Biochemist: The target is a VOC domain-containing protein, and the starting design is an 82-residue minibinder.

Target sequence: MNRLGNITFYADDPRALSHFWADVFGYPRLDWPDDIRAQQHDAGLTDDDLDRRGLAEDPDGRGPRLYFHHADGAKDGRNRLHIDVSVAPDDGQHRASPAAVDAEKDRLVALGASVVRLVEQQWGAWPERYWQMRDPEGNEFCLQ

Starting design: SRERLRHAYDFPYQGYRIRVPAYDDLDDPNIRYVRLYAFPPDSDNTDLDSVAGGELIADERLTIDEYKEYMLYLAPLQMEGR

Folding the sequences together gives this model.
């Protein structure tokens, strides 16, 4: 059975975007250690070269692994692939409370996301509520 | 073709010590070779100028731009191996 590997973003600022998505998933922000930077400088790569790549990875291996590659041009149009971010529920709950989701939305805005709108719908007797958002480079995602 | 060792480094990965020598092509300044050698954990060869006892696992002929992209591809693997 195949498994999901990396999800790759193309970004104007891959290092900065990798930090945003690491913060979204609660991963540590990854930067090149000083010794790797020194080694790569000796190999002829600049800090600007190194910052053309970013990585956001769960050190425990449970969450998705995200890779970030420098884009040759600005984003044009909507995402053709969309990520949904689910807020972790309290212990013993199936879903995060609306208050917890709203608090997470505020946290992500403080980190550089923007809100498109709040969506509230009914699926029969089942309410659905989520925030449509953009990351700092305008990539759409949903928070639920 | 004639080659000159420019740079080499080691990193641990998957239980091996991976050595990454890079070479200039002396006939074409836009070409650089990057090779990967896997050394068993008990190898005593720590000389970055030597590949004796290593198993060649990759051999890339790259333009300088491709070389930079390849080195950027390898850099996260160094972090994974720590």
């Amino acid at each position: 059975m195949n498994r999901l590997g990396n999800i790759t973003f193309y970004a104007d600022d891959p290092r900065a975007l990798s930090h945003f998505w690491a913060d979204v998933f609660g991963y540590p922000r990854l930067d090149w250690p000083d010794d790797i930077r020194a080694q790569q400088h000796d190999a002829g790569l600049t800090d600007d070269d190194l910052d053309r790549r970013g990585l956001a990875e769960d050190p425990d291996g449970r969450g998705p692994r995200l890779y970030f590659h420098h884009a040759d041009g600005a984003k044009d149009g909507r995402n053709r692939l969309h990520i949904d971010v689910s807020v972790a529920p309290d212990d013993g709950q199936h879903r995060a409370s609306p208050a917890a989701v709203d608090a997470e939305k505020d946290r992500l805005v403080a980190l550089g996301a923007s809100v498109v709108r709040l969506v509230e719908q009914q699926w029969g007797a089942w309410p659905e509520r989520y925030w449509q958002m953009r990351d700092p480079e305008g990539n759409e995602f949903c928070l639920q | 073709s004639r080659e000159r060792l420019r740079h080499a480094y080691d990193f641990p990965y998957q239980g091996y010590r991976i050595r990454v020598p890079a070479y200039d092509d002396l006939d074409d300044p836009n070409i650089r070779y990057v090779r990967l050698y896997a050394f068993p954990p008990d190898s005593d060869n720590t000389d970055l100028d030597s590949v004796a006892g290593g198993e060649l696992i990759a051999d890339e002929r790259l333009t300088i731009d491709e070389y930079k992209e390849y080195m950027l591809y390898l850099a996260p693997l160094q972090m994974e191996g720590r």

How does the binder sit?

Structural biologist: Every structure and outcome here is computed, and none comes from a binding measurement. The binder's helix supplies most of the interface. Its K68, M71 and L72 gather around target L45, while K68 and E69 form salt bridges with target D49 and R53, respectively. Further along, binder A75, P76 and M79 lie against target W32, and R82, in the loop beyond, pairs with target D35. The binder's first strand adds H7 and Y9. Both chains have a Y67, and the binder's hydrogen-bonds to the backbone of target A43.

Biochemist: Binder Y9 rests against target Q39. Is the Y9F mutant predicted to hold on more tightly?

Structural biologist: Seemingly not; its grip stays similar. F9 still meets target Q39, so the hydroxyl looks dispensable. The starting sequence remains the working design.

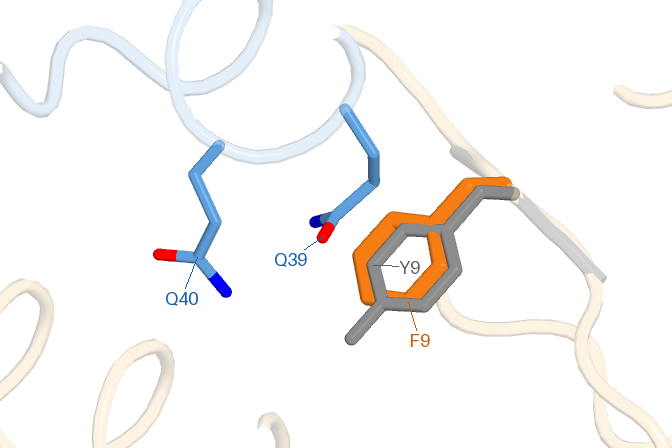
Y9F beside target Q39 and Q40, with the old side chain in gray, the new one in orange and target residues in blue. The close-ups each come from a single predicted structure, whose polar contacts are dashed; the text goes by what most predictions agree on, which may be fewer bonds.

Biochemist: In the helix, L72 nestles among target L45, D49, L50 and R53. Would L72H be worth keeping?

Structural biologist: No, predicted binding declines sharply. The mutant has no reliable pose from which to read contacts. A polar imidazole is probably a poor replacement for leucine between two target leucines.

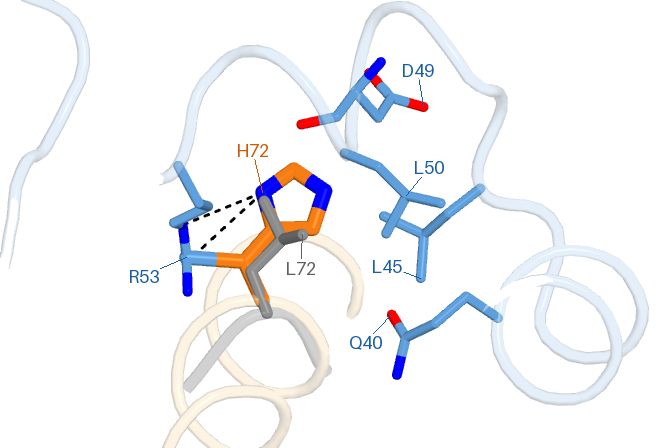
L72H with target L45, D49, L50 and R53.

Biochemist: Binder K68 lies along target L45 and pairs with D49. Does K68A raise, lower or preserve binding?

Structural biologist: It lowers predicted binding greatly, and the binder cannot be placed with confidence. Alanine lacks both the charge and the long hydrocarbon stem of lysine, and either loss could matter.

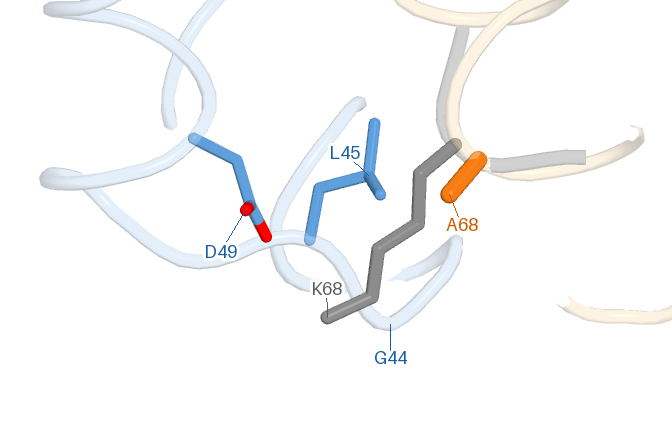
K68A near target G44, L45 and D49.

Biochemist: R6, on the binder's first strand, has no consistent contact with the target. Is R6F an improvement or a regression?

Structural biologist: A predicted improvement, and it enters the working design. F6 settles against target A43, whose small methyl group plausibly offers the ring a nonpolar patch to cover. Binder H7 also gains contact with target Q39.

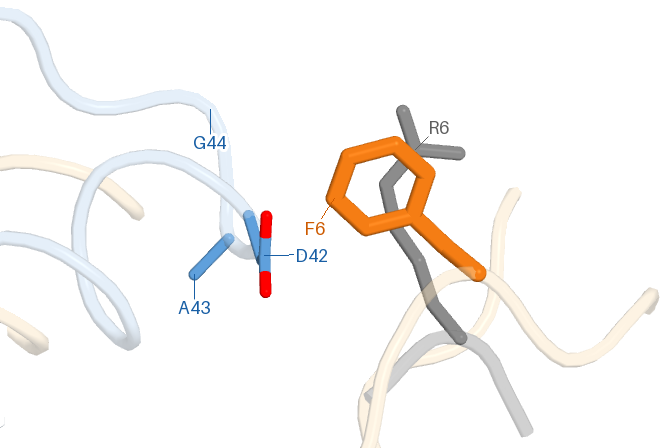
R6F beside target D42, A43 and G44.

Biochemist: F6 now covers target A43. Is the F6T mutant expected to grip more tightly?

Structural biologist: Seemingly not; its modelled grip loosens. T6 makes no lasting contact, and neighbouring H7 loses its packing against target Q39 and D42. Threonine is probably too short to stand in for the ring.

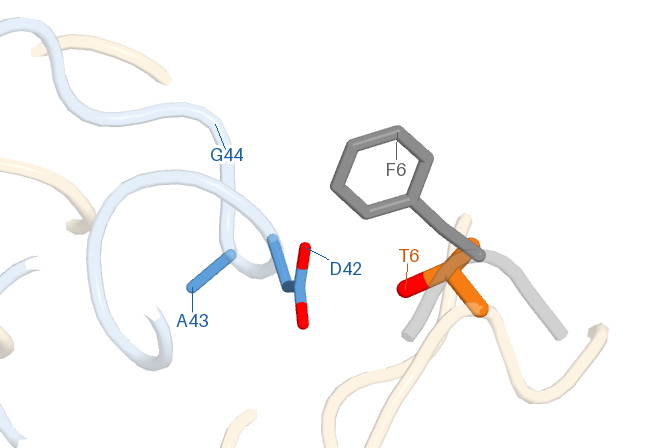
F6T with target D42, A43 and G44.

Biochemist: F6I replaces that same ring on target A43 with a branched hydrocarbon. Is it worth adopting?

Structural biologist: No, computed binding falls steeply, and no dependable pose emerges. Hydrophobicity alone appears insufficient here, though there are no contacts to explain the size of the drop.

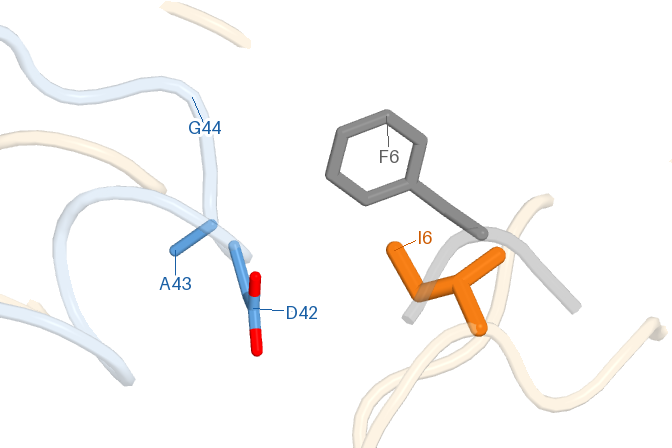
F6I near target D42, A43 and G44.

Biochemist: Binder Y9 touches target Q39, while Y73 in the helix has no steady partner. Do Y9F and Y73E together raise, lower or preserve binding?

Structural biologist: They raise predicted binding, and both join R6F in the working design. F9 stays on target Q39. E73 forms a salt bridge with target R53, and both touches and hydrogen-bonds to target Y67. Since Y9F alone is neutral in the starting design, the gain probably comes from placing a carboxylate beside a positive charge and a hydroxyl donor.

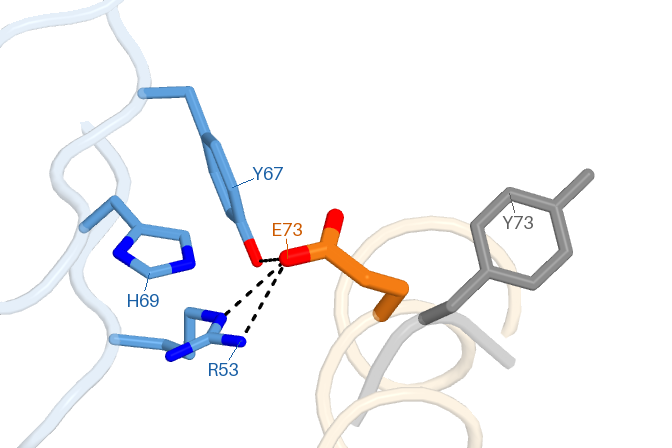
Y73E with target R53, Y67 and H69.

Biochemist: Binder Q78 touches target I36 and hydrogen-bonds to Q39 and Q40. Binder R82 meets target P33 and pairs with D35. Is Q78Y with R82I an improvement or a regression?

Structural biologist: A regression, as modelled. Y78 lies against target I36 and Q39 but keeps only the hydrogen bond to Q40. I82 merely grazes target I36, and the salt bridge is gone. The lost polar contacts are a likely cause, but the effects of the two substitutions cannot be separated.

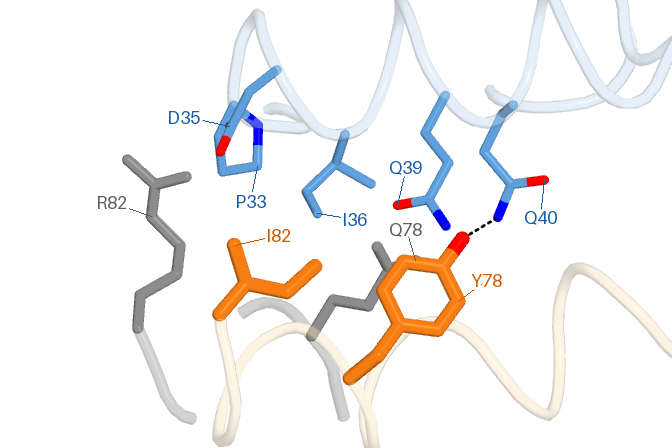
Q78Y and R82I among target P33, D35, I36, Q39 and Q40.

Biochemist: Binder E73 engages target R53 and Y67. Is the E73F mutant predicted to hold on more tightly?

Structural biologist: Apparently not; its computed hold weakens. F73 only brushes target R53. A phenyl ring cannot replace the salt bridge or hydrogen bond, which likely explains the decline.

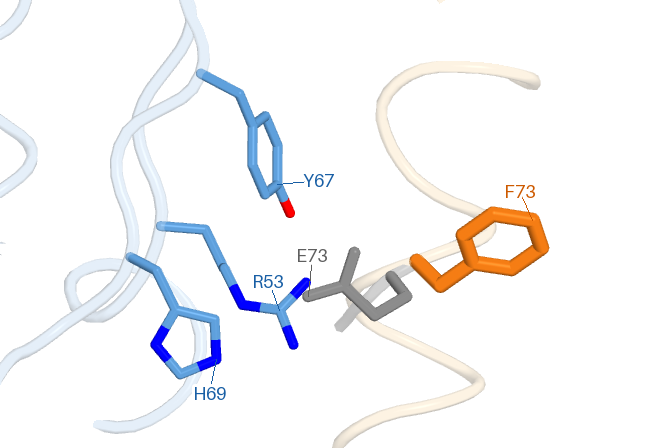
E73F beside target R53, Y67 and H69.

Biochemist: Back on the strand, F6 sits on target A43. Would F6L be worth keeping?

Structural biologist: No, predicted binding declines with it. L6 fails to stay in contact, although binder Y67 and M71 now press against target A43. The flat ring seems to reach that surface in a way leucine cannot.

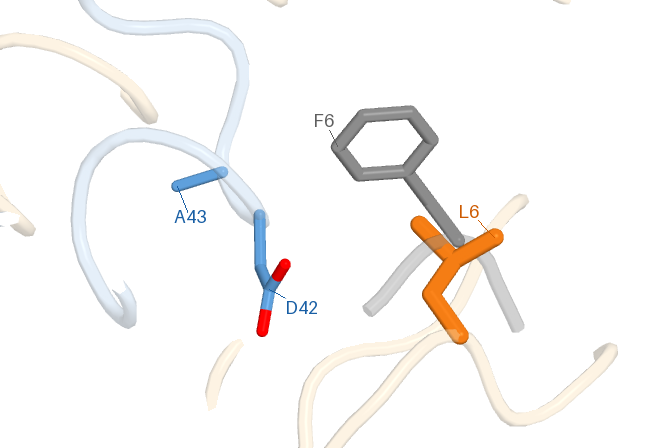
F6L near target D42 and A43.

Biochemist: In the helix, P76 leans on target W32 and Y67. Does P76G raise, lower or preserve binding?

Structural biologist: It roughly preserves predicted binding, and the working design keeps proline. G76 hardly reaches target W32, but binder A75 gains contact with target Q40, and binder E69 pairs with target R52. Such gains may offset the losses, or proline's packing may contribute little.

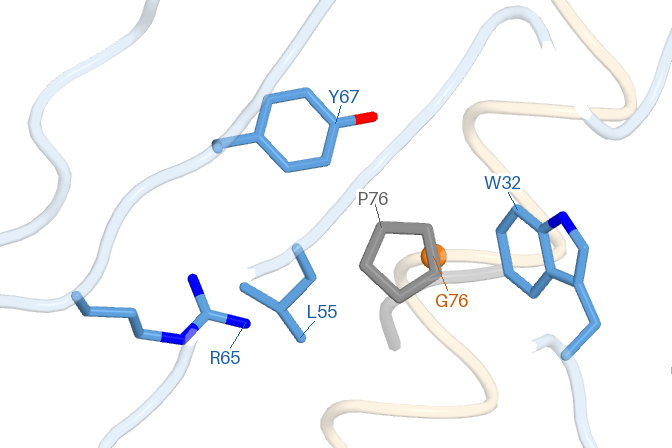
P76G with target W32, L55, R65 and Y67.

Biochemist: Binder H7 hydrogen-bonds to target Q39 and touches D42 and A43, while binder E73 holds target R53 and Y67. Is H7F with E73Y a step forward or back?

Structural biologist: A large step back in predicted binding. F7 touches the same target residues without the hydrogen bond, and Y73 finds no steady partner. Both substitutions remove polar interactions, so either or both could be responsible.

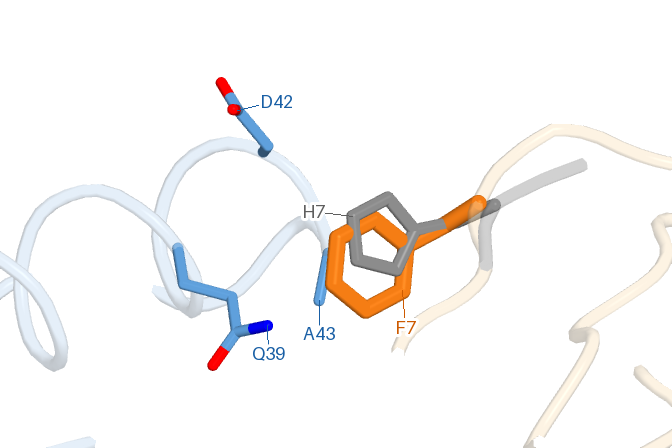
H7F beside target Q39, D42 and A43.

Biochemist: Near the end of the helix, M79 spans target W32, P33 and I36. Is the M79V mutant expected to bind more tightly?

Structural biologist: Seemingly not; its predicted grip loosens. V79 retains only target W32. Methionine's long, flexible chain probably covers this nonpolar patch better, and valine is also generally less suited to a helix.

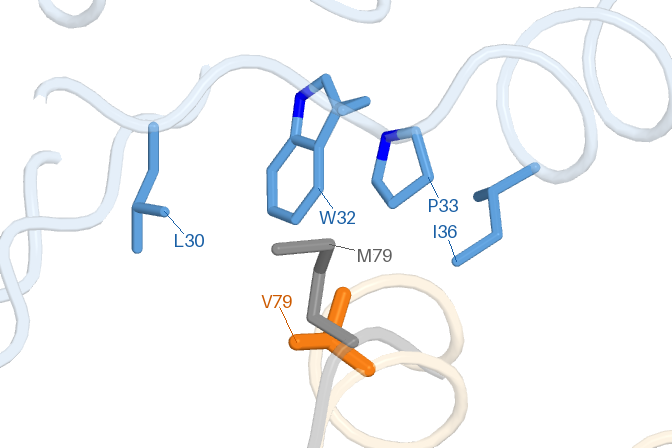
M79V among target L30, W32, P33 and I36.

Biochemist: E73W puts an indole where glutamate meets target R53 and Y67. Would that be worth adopting?

Structural biologist: No, modelled binding declines. W73 makes no consistent contact and the other contacts are unchanged, which points to the lost glutamate interactions as the cause.

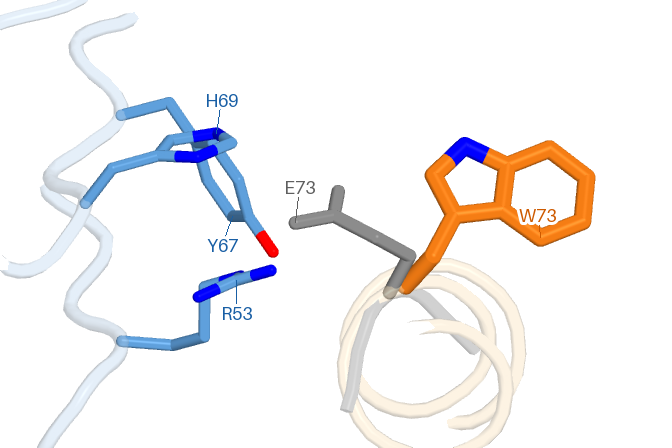
E73W near target R53, Y67 and H69.

Biochemist: Binder H7 contacts target Q39, D42 and A43, and binder E73 contacts target R53 and Y67. Do H7L and E73V together raise, lower or preserve binding?

Structural biologist: They lower predicted binding substantially, and the binder shifts on the target. L7 lies against target Q39 and Q40, V73 has no stable contact, and binder Y67 loses its hydrogen bond to the backbone of target A43. The original polar pair may help set the binder's position, but neither substitution is isolated here.

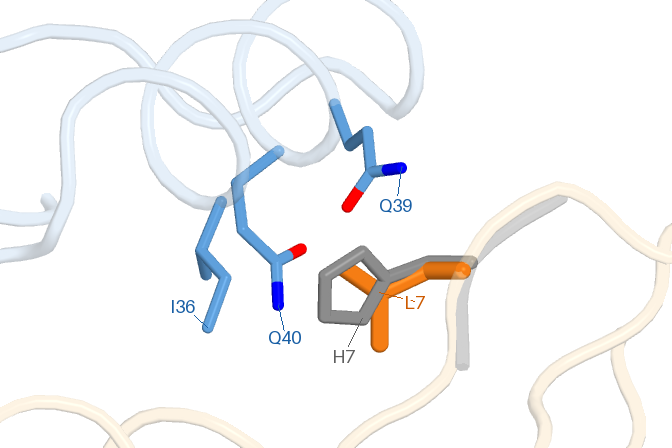
H7L with target I36, Q39 and Q40, the old binder superimposed on the new pose.

Biochemist: Binder Y67 bonds to the backbone of target A43, and binder R82 meets target P33 and D35. Is Y67K with R82M an improvement or a regression?

Structural biologist: A severe predicted regression, with no trustworthy pose. Giving up a hydrogen bond and a salt bridge at opposite ends of this stretch could loosen all of it, though the share of each is unknown.

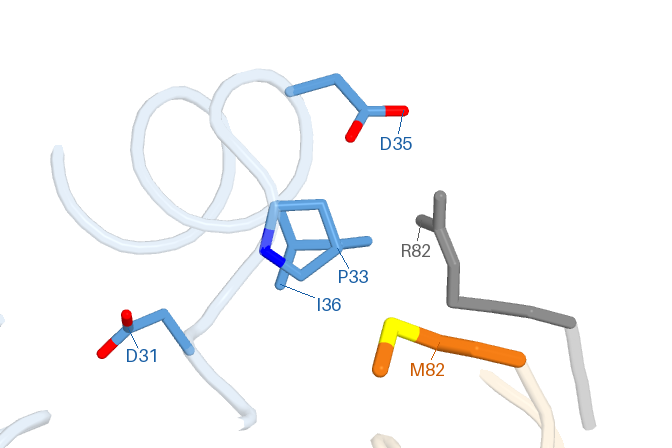
R82M near target D31, P33, D35 and I36.

Biochemist: F6R restores the starting arginine in place of the ring on target A43. Is that mutant predicted to hold on more tightly?

Structural biologist: Seemingly not; its modelled grip loosens greatly. R6 finds no lasting contact, binder H7 leaves target D42, and binder Y67 loses its hydrogen bond to target A43. The ring may therefore support nearby contacts as well as making its own.

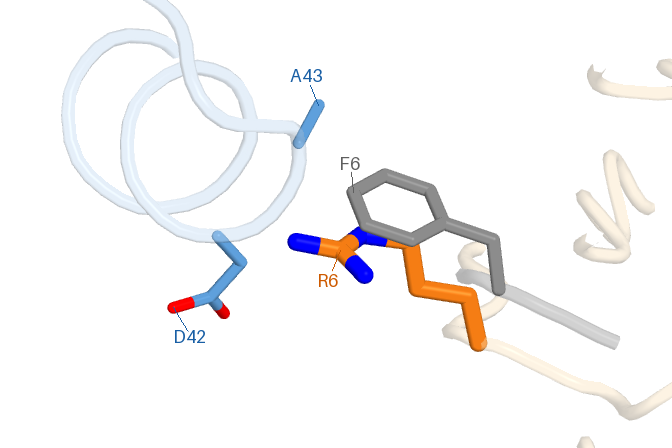
F6R beside target D42 and A43.

Biochemist: Binder P76 rests on target W32 and Y67. Would P76E be worth keeping?

Structural biologist: Yes, predicted binding improves, and it enters the working design. E76 keeps both contacts, adds a salt bridge with target R53 and hydrogen-bonds to target Y67, a bond that binder E73 gives up. Removing proline might help the helix too, but glycine brings no gain, so the new polar contacts are the likelier reason.

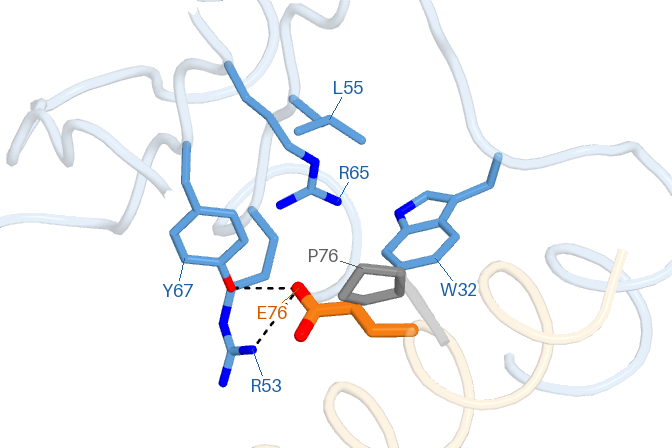
P76E with target W32, R53, L55, R65 and Y67.

Biochemist: Binder E76 now engages target W32, R53 and Y67. Does E76W raise, lower or preserve binding?

Structural biologist: It lowers computed binding. W76 lies against target L55 and Y67 without the salt bridge or hydrogen bond. That packing, even with a new pairing of binder E80 and target R65, apparently fails to compensate.

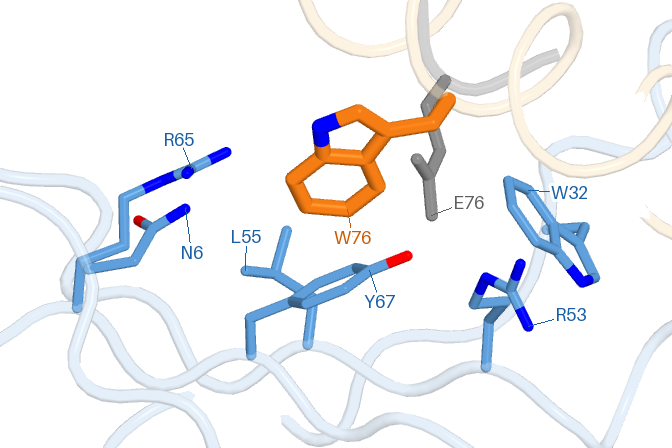
E76W among target W32, R53, L55, R65 and Y67.

Biochemist: Which design ranks highest overall?

Structural biologist: The one carrying R6F, Y9F, Y73E and P76E. It is predicted to bind far better than the starting design, and its interface is modelled with confidence.

Final design: SRERLFHAFDFPYQGYRIRVPAYDDLDDPNIRYVRLYAFPPDSDNTDLDSVAGGELIADERLTIDEYKEYMLELAELQMEGR

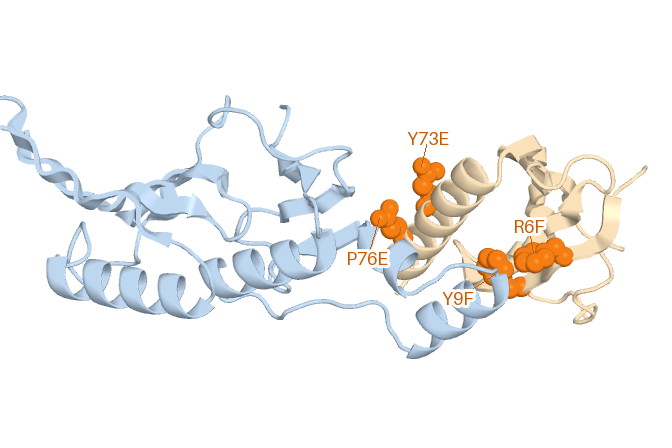
The whole final complex, with the target in pale blue, the binder in pale orange and side chains that differ from the start as orange spheres.

Biochemist: What does this target want from a binder?

Structural biologist: The predictions favor a helix that combines nonpolar packing with matched charges. Binder L72 fits against target L45 and L50, K68 pairs with target D49, and the long M79 covers target W32 and P33. Near target R53 and Y67, glutamate is preferred at binder positions 73 and 76, although in the final model E76 holds those contacts and E73 is no longer a steady partner. On the strand, position 6 favors phenylalanine over target A43, while position 9 accepts tyrosine or phenylalanine.

They also favor keeping the hydrogen bonds of binder H7, Y67 and Q78 and the salt bridge from R82 to target D35, though that evidence comes only from double substitutions. The choices to avoid in the binder are histidine at 72, shortening K68 to alanine or M79 to valine, aromatic rings in place of the glutamates at 73 and 76, and threonine, isoleucine, leucine or arginine at 6.